The starting design, a 67-residue minibinder, lays two helices and a short strand against a class I SAM-dependent methyltransferase from a Gammaproteobacteria bacterium. All structures and outcomes here are computed, with no affinity measurements behind them.

Target: MSNDNFNSEMKDYYNERAPVYDRVYRYAERQTDLRILESIVTEKFSNKRVLEVAAGTGYWTQFISGRAHSVVATDATSTALDQLRRRQLKCPVQTEIIDAYELHNITQTFNAAFAGLWFSHIPIERRSEWFNSLHSRLDTGSKVILIDNSNAQCDRLPLSHTDDQGNTYQDRQTDSGNSYRVLKNFPTEYELTNELAPFGTKPTFLELENFWYFEYEAL

Starting binder: DDDDKEEKILKILMAMFKILRKLAKKVEKQGDDDENEKIKKILYKLMTIIIMKMMKSKNFRFFYKER

Co-folded model of the target and the binder:
């Protein structure tokens, strides 16, 4: 499957899911971990100018905005950002419709960045491309935080396919009955620190039952 | 030998986190009355403080062992 076909299919899936996307944050088994991570995110972005990648409906945006100086929240789809703009946000937040691989098109620079439930959807062979895109907007020394699902997510959405590059996929169905094959990877700490090495320093990795947290400083 | 002290402190903090997490999960199953909500908030705050303290260590690594 070409990158264009895969990117289009992923955008269709997330556009269709946008009205119910927050459902994943309400599952009972995730609540303990979410309360901890929400608090960490609020504290870690104190007084920062934050770029949020793939912000979706703004679930993490609300916690980032708790103490941040400002946020630019990006997503490839307008449907999710419409819901984000309806949230009660606690700092100035701007939204931009932008492809995560083309963040150089943003005019501002930032001293911090966040992506929640995004990194797992990056094809392994495109991870360096994404880091380059992100880091084009970051000051040296910027704090970057990534949060994503641990392998426990597979209890709800089993893996169905692996490609030649080692990417894993889940067959997902929307409420309307449409079926999508969604790329979803579960990187290890070792893979994350190796992928990071050209881009950042001082990695910190935390794996809770349902999520992992990865933090570093941009070069 | 400061590294040995730091490692022992991290082990204690990890043990405390695991205990608090088990308690939080039990309270989460007991329902959502006002007292349980207050207990959950305290437990979440304590766990967050512990995690943030562990994350300041250069040797920090944490995996929560699932059931």
């Amino acid at each position: 499957m070409s990158n264009d076909n895969f990117n289009s299919e992923m955008k269709d899936y997330y556009n269709e899911r946008a009205p119910v996307y927050d459902r994943v944050y309400r599952y009972a088994e995730r609540q303990t971990d979410l309360r901890i991570l929400e608090s960490i995110v609020t504290e870690k972005f104190s007084n920062k100018r934050v770029l949020e990648v793939a912000a979706g409906t703004g679930y993490w945006t609300q916690f980032i905005s708790g103490r941040a100086h400002s946020v630019v929240a990006t997503d490839a789809t307008s449907t999710a950002l419409d819901q984000l703009r309806r949230r009660q946000l606690k700092c100035p937040v701007q939204t931009e419709i932008i492809d995560a691989y083309e963040l150089h098109n943003i005019t501002q620079t930032f001293n911090a960045a966040f992506a929640g439930l995004w990194f797992s959807h990056i094809p392994i062979e495109r991870r360096s491309e994404w880091f380059n895109s992100l880091h084009s907007r970051l000051d040296t020394g910027s704090k970057v935080i990534l949060i994503d699902n641990s392998n426990a997510q597979c209890d709800r959405l089993p893996l169905s396919h692996t490609d030649d590059q080692g990417n894993t996929y889940q067959d997902r169905q929307t409420d309307s009955g449409n079926s999508y094959r969604v790329l979803k990877n579960f990187p290890t700490e070792y893979e994350l620190t190796n992928e990071l090495a050209p881009f950042g320093t001082k990695p910190t990795f935390l794996e809770l039952e349902n999520f992992w947290y990865f933090e570093y400083e941009a070069l | 030998d400061d590294d040995d002290k730091e490692e022992k402190i991290l082990k204690i903090l990890m043990a405390m986190f695991k205990i608090l997490r088990k308690l939080a999960k039990k309270v989460e199953k007991q329902g959502d009355d006002d007292e349980n909500e207050k207990i959950k908030k305290i437990l979440y705050k304590l766990m967050t403080i512990i995690i943030m303290k562990m994350m300041k260590s250069k040797n920090f690594r944490f995996f929560y062992k699932e059931r």

The binder's helices cover the target helix bearing Thr32, Ile36 and Ile40, along with nearby Leu206 and Leu208. Its strand pairs with the target's backbone at Glu207. Each variant carries replacements in the binder and is compared with the baseline, the best design so far.

## Variant 1

Tyr44→Trp alters a residue resting on target Thr32 and Arg35, and Met55→Lys one on target Thr204 and Tyr213. Ala24→Val and Gln30→Glu have no stable contacts to lose. The short version: likely much worse binding. No reliable pose emerges, so blaming the charge at position 55 is only a guess.

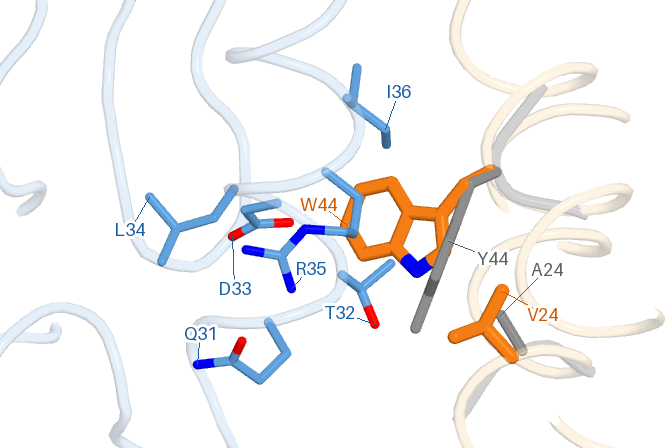
Tyr44→Trp and Ala24→Val, overlaid on the earlier pose near target Thr32 and Arg35, with old side chains gray, new ones orange and target residues blue. These views use one predicted model apiece and draw its polar contacts as dashes; some don't hold up in repeat predictions, and the text doesn't count them.

## Variant 2

Phe17→Trp, Glu28→Lys and Phe62→Leu change residues touching, respectively, target Ile36 and Leu208, Thr32, and Leu206 and Glu207. Ala24→Ser lies outside the contacts. The predicted outcome is a greatly destabilized complex. Trp17 keeps only Leu208, Lys28 forms no hydrogen bond to Thr32, and Leu62 loses both packing and backbone pairing, losses that probably add up.

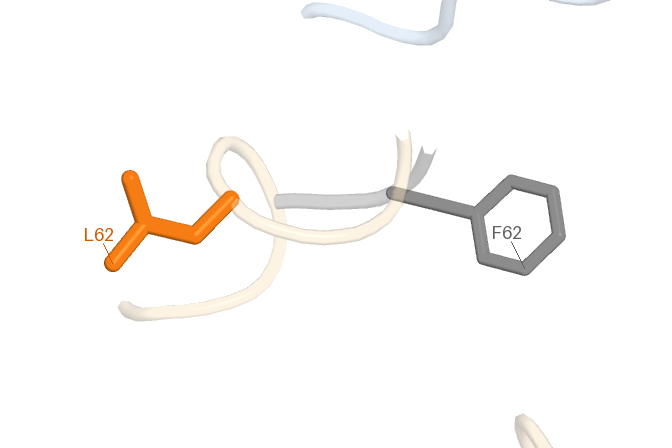
Phe62→Leu, with the old binder overlaid on the new pose and no target residue close enough to draw.

## Variant 3

Met47→Leu changes a contact with target Thr32 and Ile36, and Met55→Ile one with target Thr204 and Tyr213. In their presence, predicted binding is diminished. Leu47 retains only Ile36 and Ile55 only Thr204, perhaps because branched side chains reach less far than methionine.

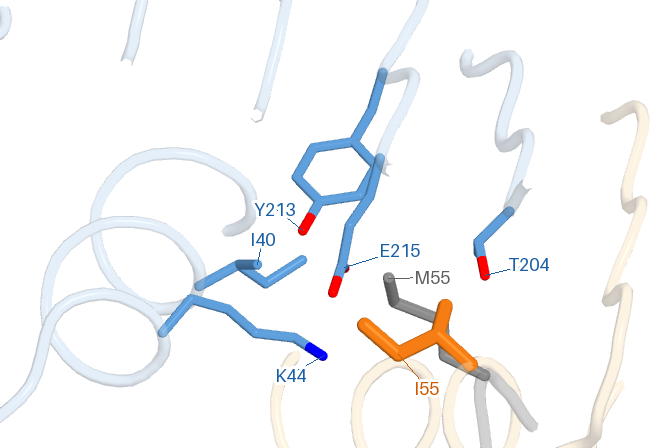
Met55→Ile near target Thr204 and Tyr213.

## Variant 4

Phe63→Glu and Tyr64→Ile replace rings lying on target Phe205 and Glu207, and Leu208 and Glu209, respectively. Asp1→Ser and Ala24→Val affect noncontacting positions. The variant is expected to roughly equal the baseline. Glu63 sits near the like-charged Glu207, but Ile64 preserves the backbone bond there, which may matter more than either ring.

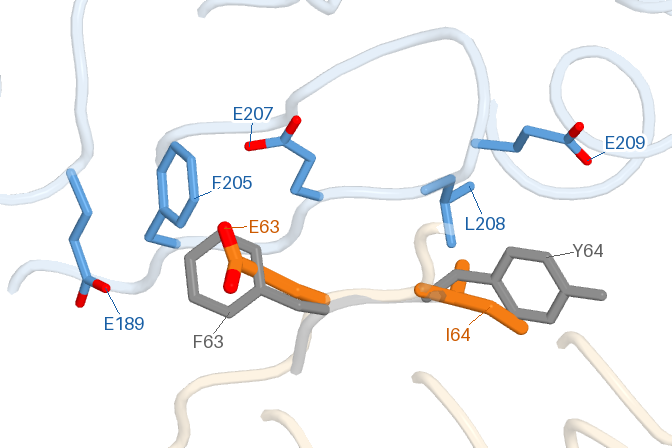
Tyr64→Ile and Phe63→Glu near target Phe205, Glu207 and Leu208.

## Variant 5

Arg21→Leu removes salt bridges to target Asp33 and Glu209, and Glu28→Ala a hydrogen bond to target Thr32. Phe17→Leu and Phe63→Leu shrink residues on target Ile36 and Leu208, and Phe205 and Glu207. The computed affinity approximately equals the baseline's. The three helix positions largely disengage, but new backbone bonds from binder Phe60 and Phe62 to target Phe205 may compensate.

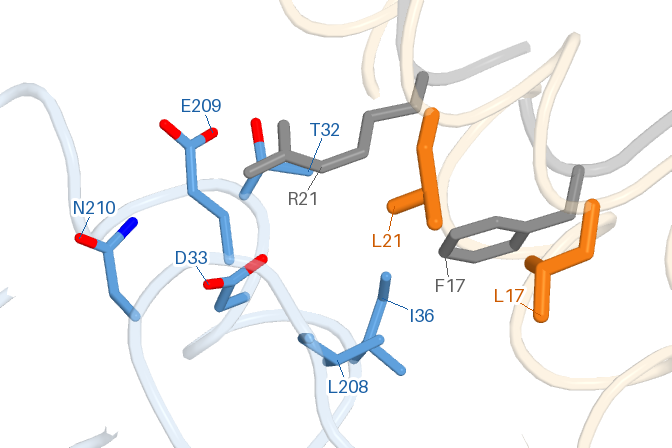
Arg21→Leu and Phe17→Leu near target Asp33, Ile36 and Leu208.

## Variant 6

Arg21→Tyr again gives up the salt bridges. It accompanies Met47→Leu over target Thr32 and Ile36, Ile51→Ala over target Ile40 and Leu206, and Phe62→Trp on target Leu206. With these, modelled binding comes out stronger, and the variant becomes the baseline.

Tyr21 lies against target Thr32, Asp33, Ile36, Leu208 and Glu209, hydrogen-bonding to Asp33 and the Glu209 backbone. A ring tipped with a hydroxyl plausibly suits this partly greasy, partly polar site, though its contribution is not isolated. Trp62 rests on target Phe205, while Leu47 and Ala51 touch less than their predecessors.

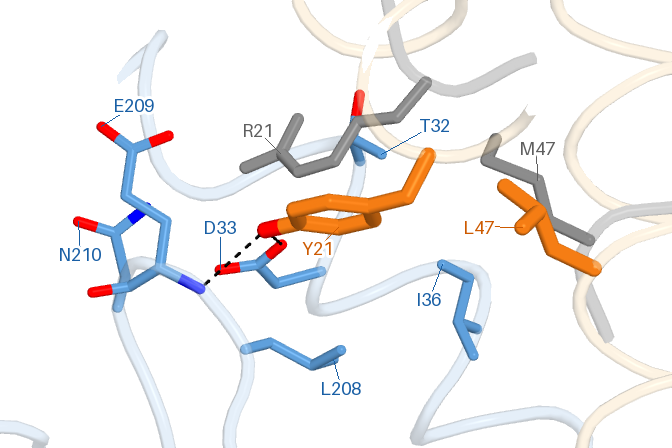
Arg21→Tyr and Met47→Leu near target Asp33, Ile36 and Glu209.

## Variant 7

Leu23→Met and Asn59→Lys change residues with no lasting target contact. The short version: likely better binding, so both are carried forward. Neither new residue engages the target, and although binder Phe17 gains target Leu206, the contacts do not really explain the improvement. In this baseline, binder Arg61, Phe63 and Lys65 provide the backbone pairing.

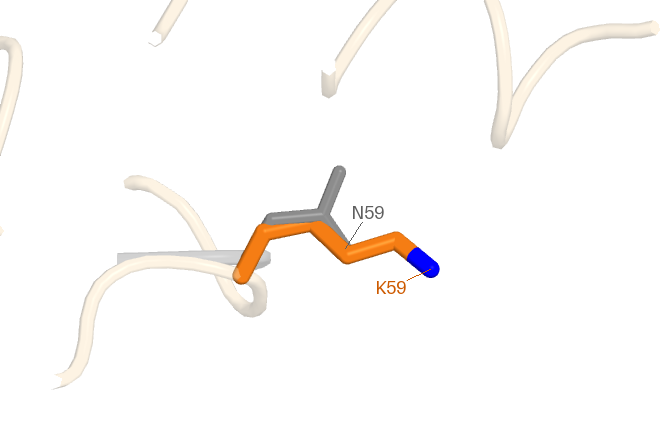
Asn59→Lys, with no target residue close enough to draw.

## Variant 8

Tyr21→Arg removes the ring from the site around target Asp33, and Phe60→Leu changes a contact with target Thr204. Ala51→Gly and Arg67→Tyr affect residues that only graze the target. The computed outcome is severe destabilization, with no dependable pose. Losing Tyr21 and putting flexible glycine in a helix are both plausible causes.

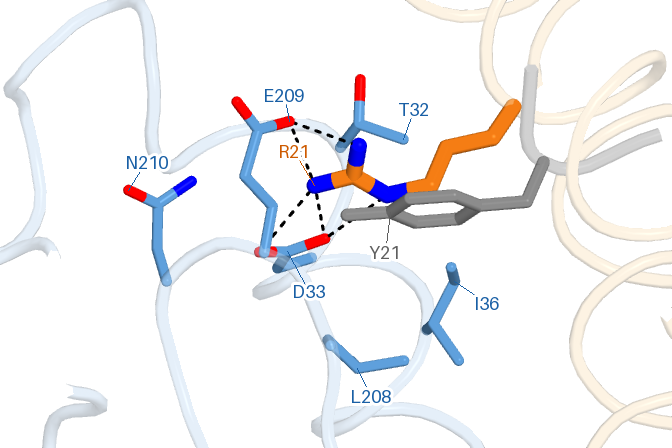
Tyr21→Arg near target Asp33, Ile36 and Glu209.

## Variant 9

Met52→Tyr alters a residue on target Ile40, Glu43 and Lys44, and Phe63→Asn one that pairs with the target strand and covers Leu206. Ala51→Ile and Arg67→His change marginal contacts. In their presence, modelled binding appears sharply diminished. The pose shifts: Ile51 reaches target Ile40, Leu206 and Tyr213, but Tyr52 disengages and Asn63 loses the backbone bonds, probably outweighing that gain.

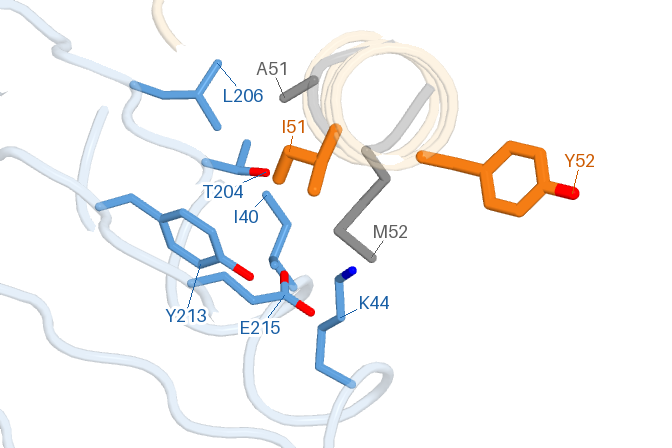
Ala51→Ile and Met52→Tyr near target Ile40 and Leu206, with the old binder overlaid on the new pose.

## Variant 10

Phe17→Ile changes a contact with target Leu206 and Leu208, Glu28→Tyr one with Thr32, Tyr44→Lys one with Thr32 and Arg35, and Arg61→Gly a backbone partner of Phe205. Given these, the variant is expected to fall far short of the baseline. The binder moves, Ile17 and Gly61 lose contact, and Tyr21 leaves much of its site. A salt bridge from binder Lys44 to target Glu38 seems too little compensation.

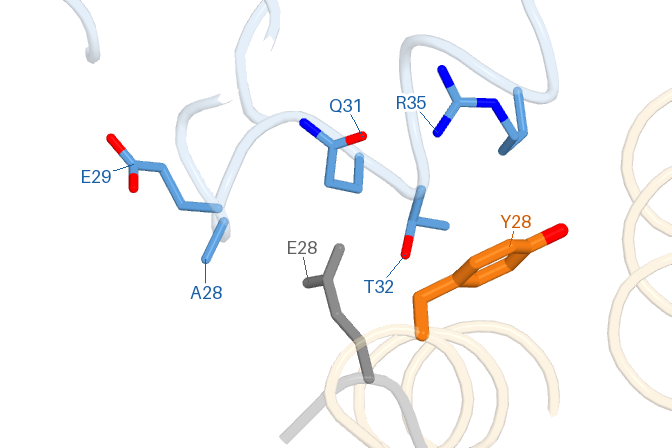
Glu28→Tyr near target Thr32 and Arg35.

## Variant 11

Tyr64→Phe deletes a hydroxyl from a residue hydrogen-bonded to target Glu189. Ala24→Val, Leu47→Phe and Phe60→Tyr enlarge residues beside target Thr32, Ile36 and Thr204, respectively. The predicted affinity trails the baseline's by a wide margin. Without a trustworthy pose, crowding and the lost bond remain conjectures.

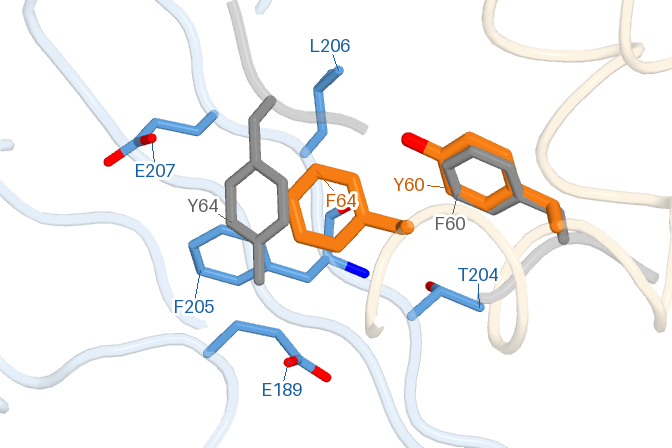
Tyr64→Phe and Phe60→Tyr, overlaid on the earlier pose near target Glu189 and Thr204.

## Variant 12

Ala24→Leu and Glu28→Asn sit by target Thr32, whose side chain and backbone both bond to Glu28. Thr48→Ser lies on target Ser39, and Lys65→Phe on target Glu207 and Leu208. With these, computed binding comes out weaker. Leu24 now leans on Thr32 and Ser48 bonds to Ser39, but Asn28 and binder Lys25 lose their bonds to the target backbone, possibly loosening the first helix.

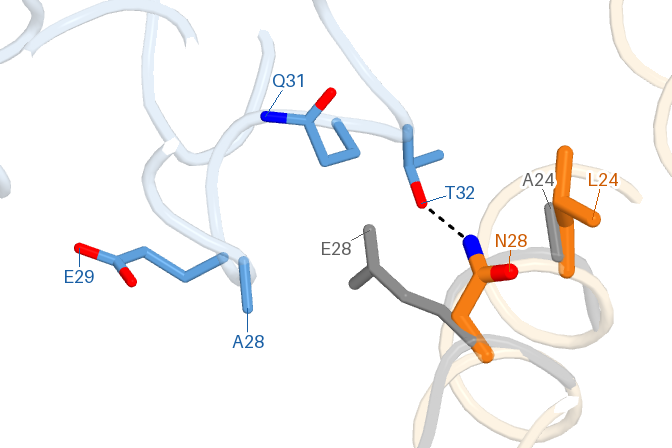
Glu28→Asn and Ala24→Leu near target Glu29 and Thr32.

## Variant 13

Tyr64→Asp removes a ring from target Glu189, Phe205 and Glu207. Arg61→Lys changes a backbone partner of target Phe205, Leu47→Gln a contact with target Ile36, and Arg67→Glu a glancing one. The short version: likely much worse binding. Gln47 keeps Ile36, but Lys61 loses its pairing, and Asp64 and Glu67 make no contact, perhaps repelled by the target's glutamates.

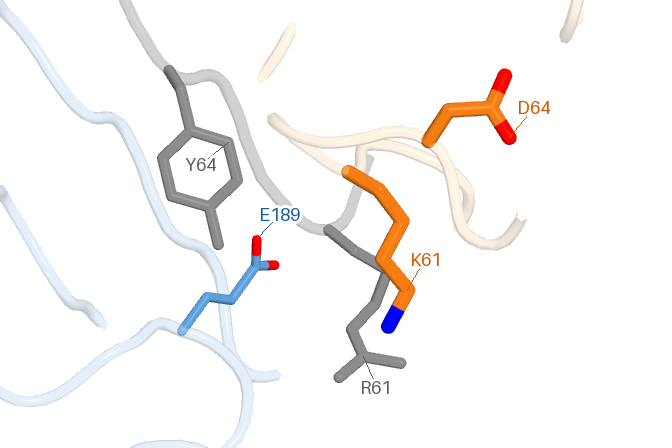
Tyr64→Asp and Arg61→Lys near target Glu189, with the old binder overlaid on the new pose.

## Variant 14

Met55→Ile alters a residue on target Ile40, Leu206 and Tyr213, and Phe60→Arg one on target Thr204. The predicted outcome leaves the complex about as stable as before. Ile55 keeps those partners, and Arg60 bonds to Thr204 and the target's Phe205 backbone. These gains may be offset as Tyr21 slips off target Ile36 and Leu208.

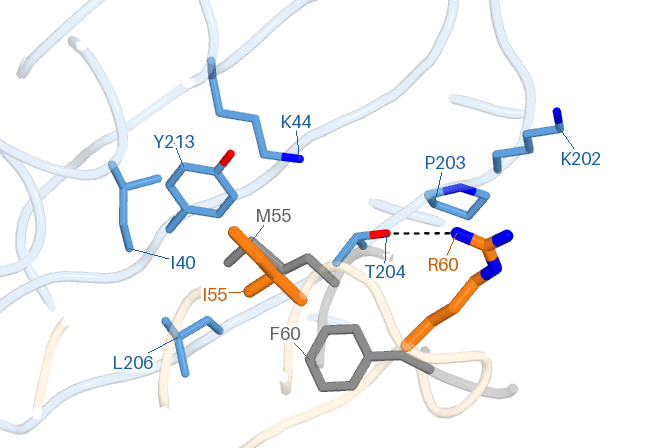
Met55→Ile and Phe60→Arg near target Ile40, Thr204 and Tyr213.

## Variant 15

Glu28→Thr changes the partner of target Thr32, and Met52→Phe that of target Ile40, Glu43 and Lys44. Lys65→Phe and Arg67→Tyr lie near target Leu208 and Glu209. In their presence, predicted binding is diminished. Phe52 keeps its neighbours, and the other two rings reach Glu209. Thr28, however, misses the Thr32 backbone, and dropping two positive charges near acidic residues may also hurt.

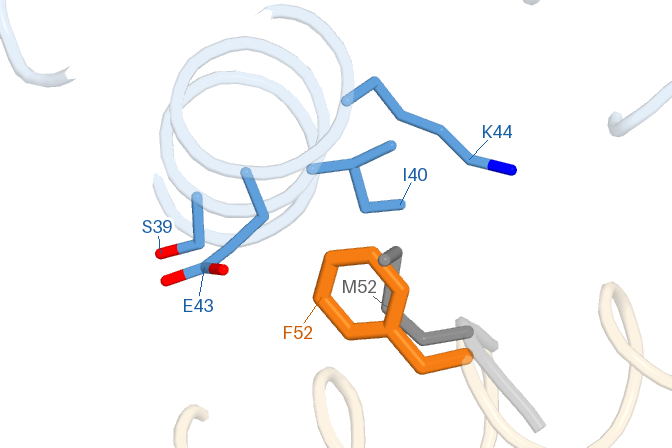
Met52→Phe near target Ile40, Glu43 and Lys44.

## Variant 16

Met52→Phe recurs at the same site, paired with Met14→Glu, which has no steady target partner. Given this pair, the variant is expected to fall short of the baseline. Phe52 retains its contacts, while binder Phe17 loses target Leu206. The contacts cannot say whether the rigid ring or the new charge is responsible.

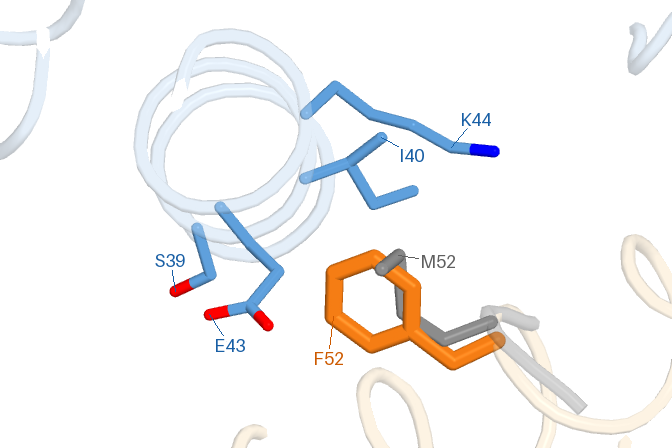
Met52→Phe beside target Ser39, Ile40 and Lys44.

## Variant 17

Lys25→Arg changes a residue touching target Glu29, Thr32 and Glu209, and Met55→Ile revisits the site at target Ile40, Leu206 and Tyr213. The modelled affinity trails the baseline's. Arg25 keeps its polar bonds but leaves Thr32, and both Ile55 and binder Phe17 lose Leu206. That thinner packing may outweigh a new salt bridge from binder Lys56 to target Glu43.

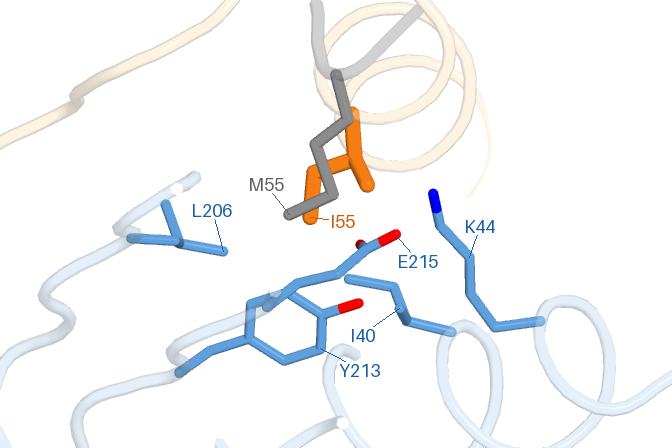
Met55→Ile near target Ile40, Leu206 and Tyr213.

## What the predictions favor

The best design is variant 7, which carries Arg21→Tyr, Leu23→Met, Met47→Leu, Ile51→Ala, Asn59→Lys and Phe62→Trp. It has a confidently modelled interface and is predicted to bind far better than the start.

Final binder: DDDDKEEKILKILMAMFKILYKMAKKVEKQGDDDENEKIKKILYKLLTIIAMKMMKSKKFRWFYKER

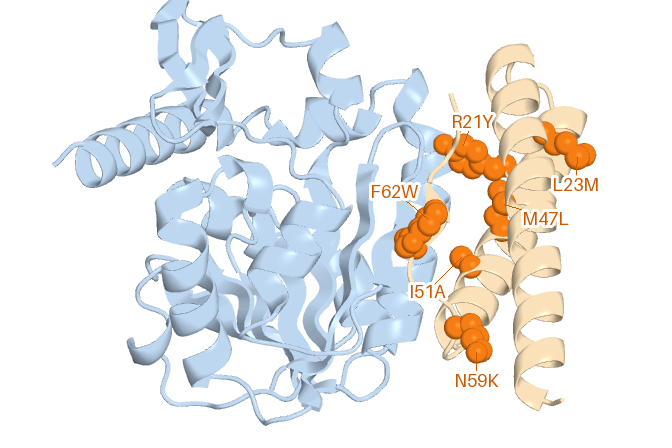
The final complex, with the target pale blue, the binder pale orange and side chains differing from the start as orange spheres.

The predictions favor nonpolar cover for target Ile36, Ile40, Leu206 and Leu208, supplied by binder Phe17, Leu47, Phe63 and the flexible Met52 and Met55. They favor tyrosines where packing and hydrogen bonding are both available: position 21 beside target Asp33, and position 64 beside target Glu189. Binder Lys25, Glu28 and Tyr44 hold the region around target Thr32, with long polar side chains at 25 and 28 reaching its helix backbone. Binder positions 61, 63 and 65 need to maintain backbone pairing with target Phe205 and Glu207.

The changes to avoid appear to be those that break this pairing, displace Tyr21, put aromatic rings at position 52 or cluster acidic residues on the binder's tail. New salt bridges do not rescue variants that lose packing. Because every variant combines replacements, these preferences are inferences rather than isolated effects.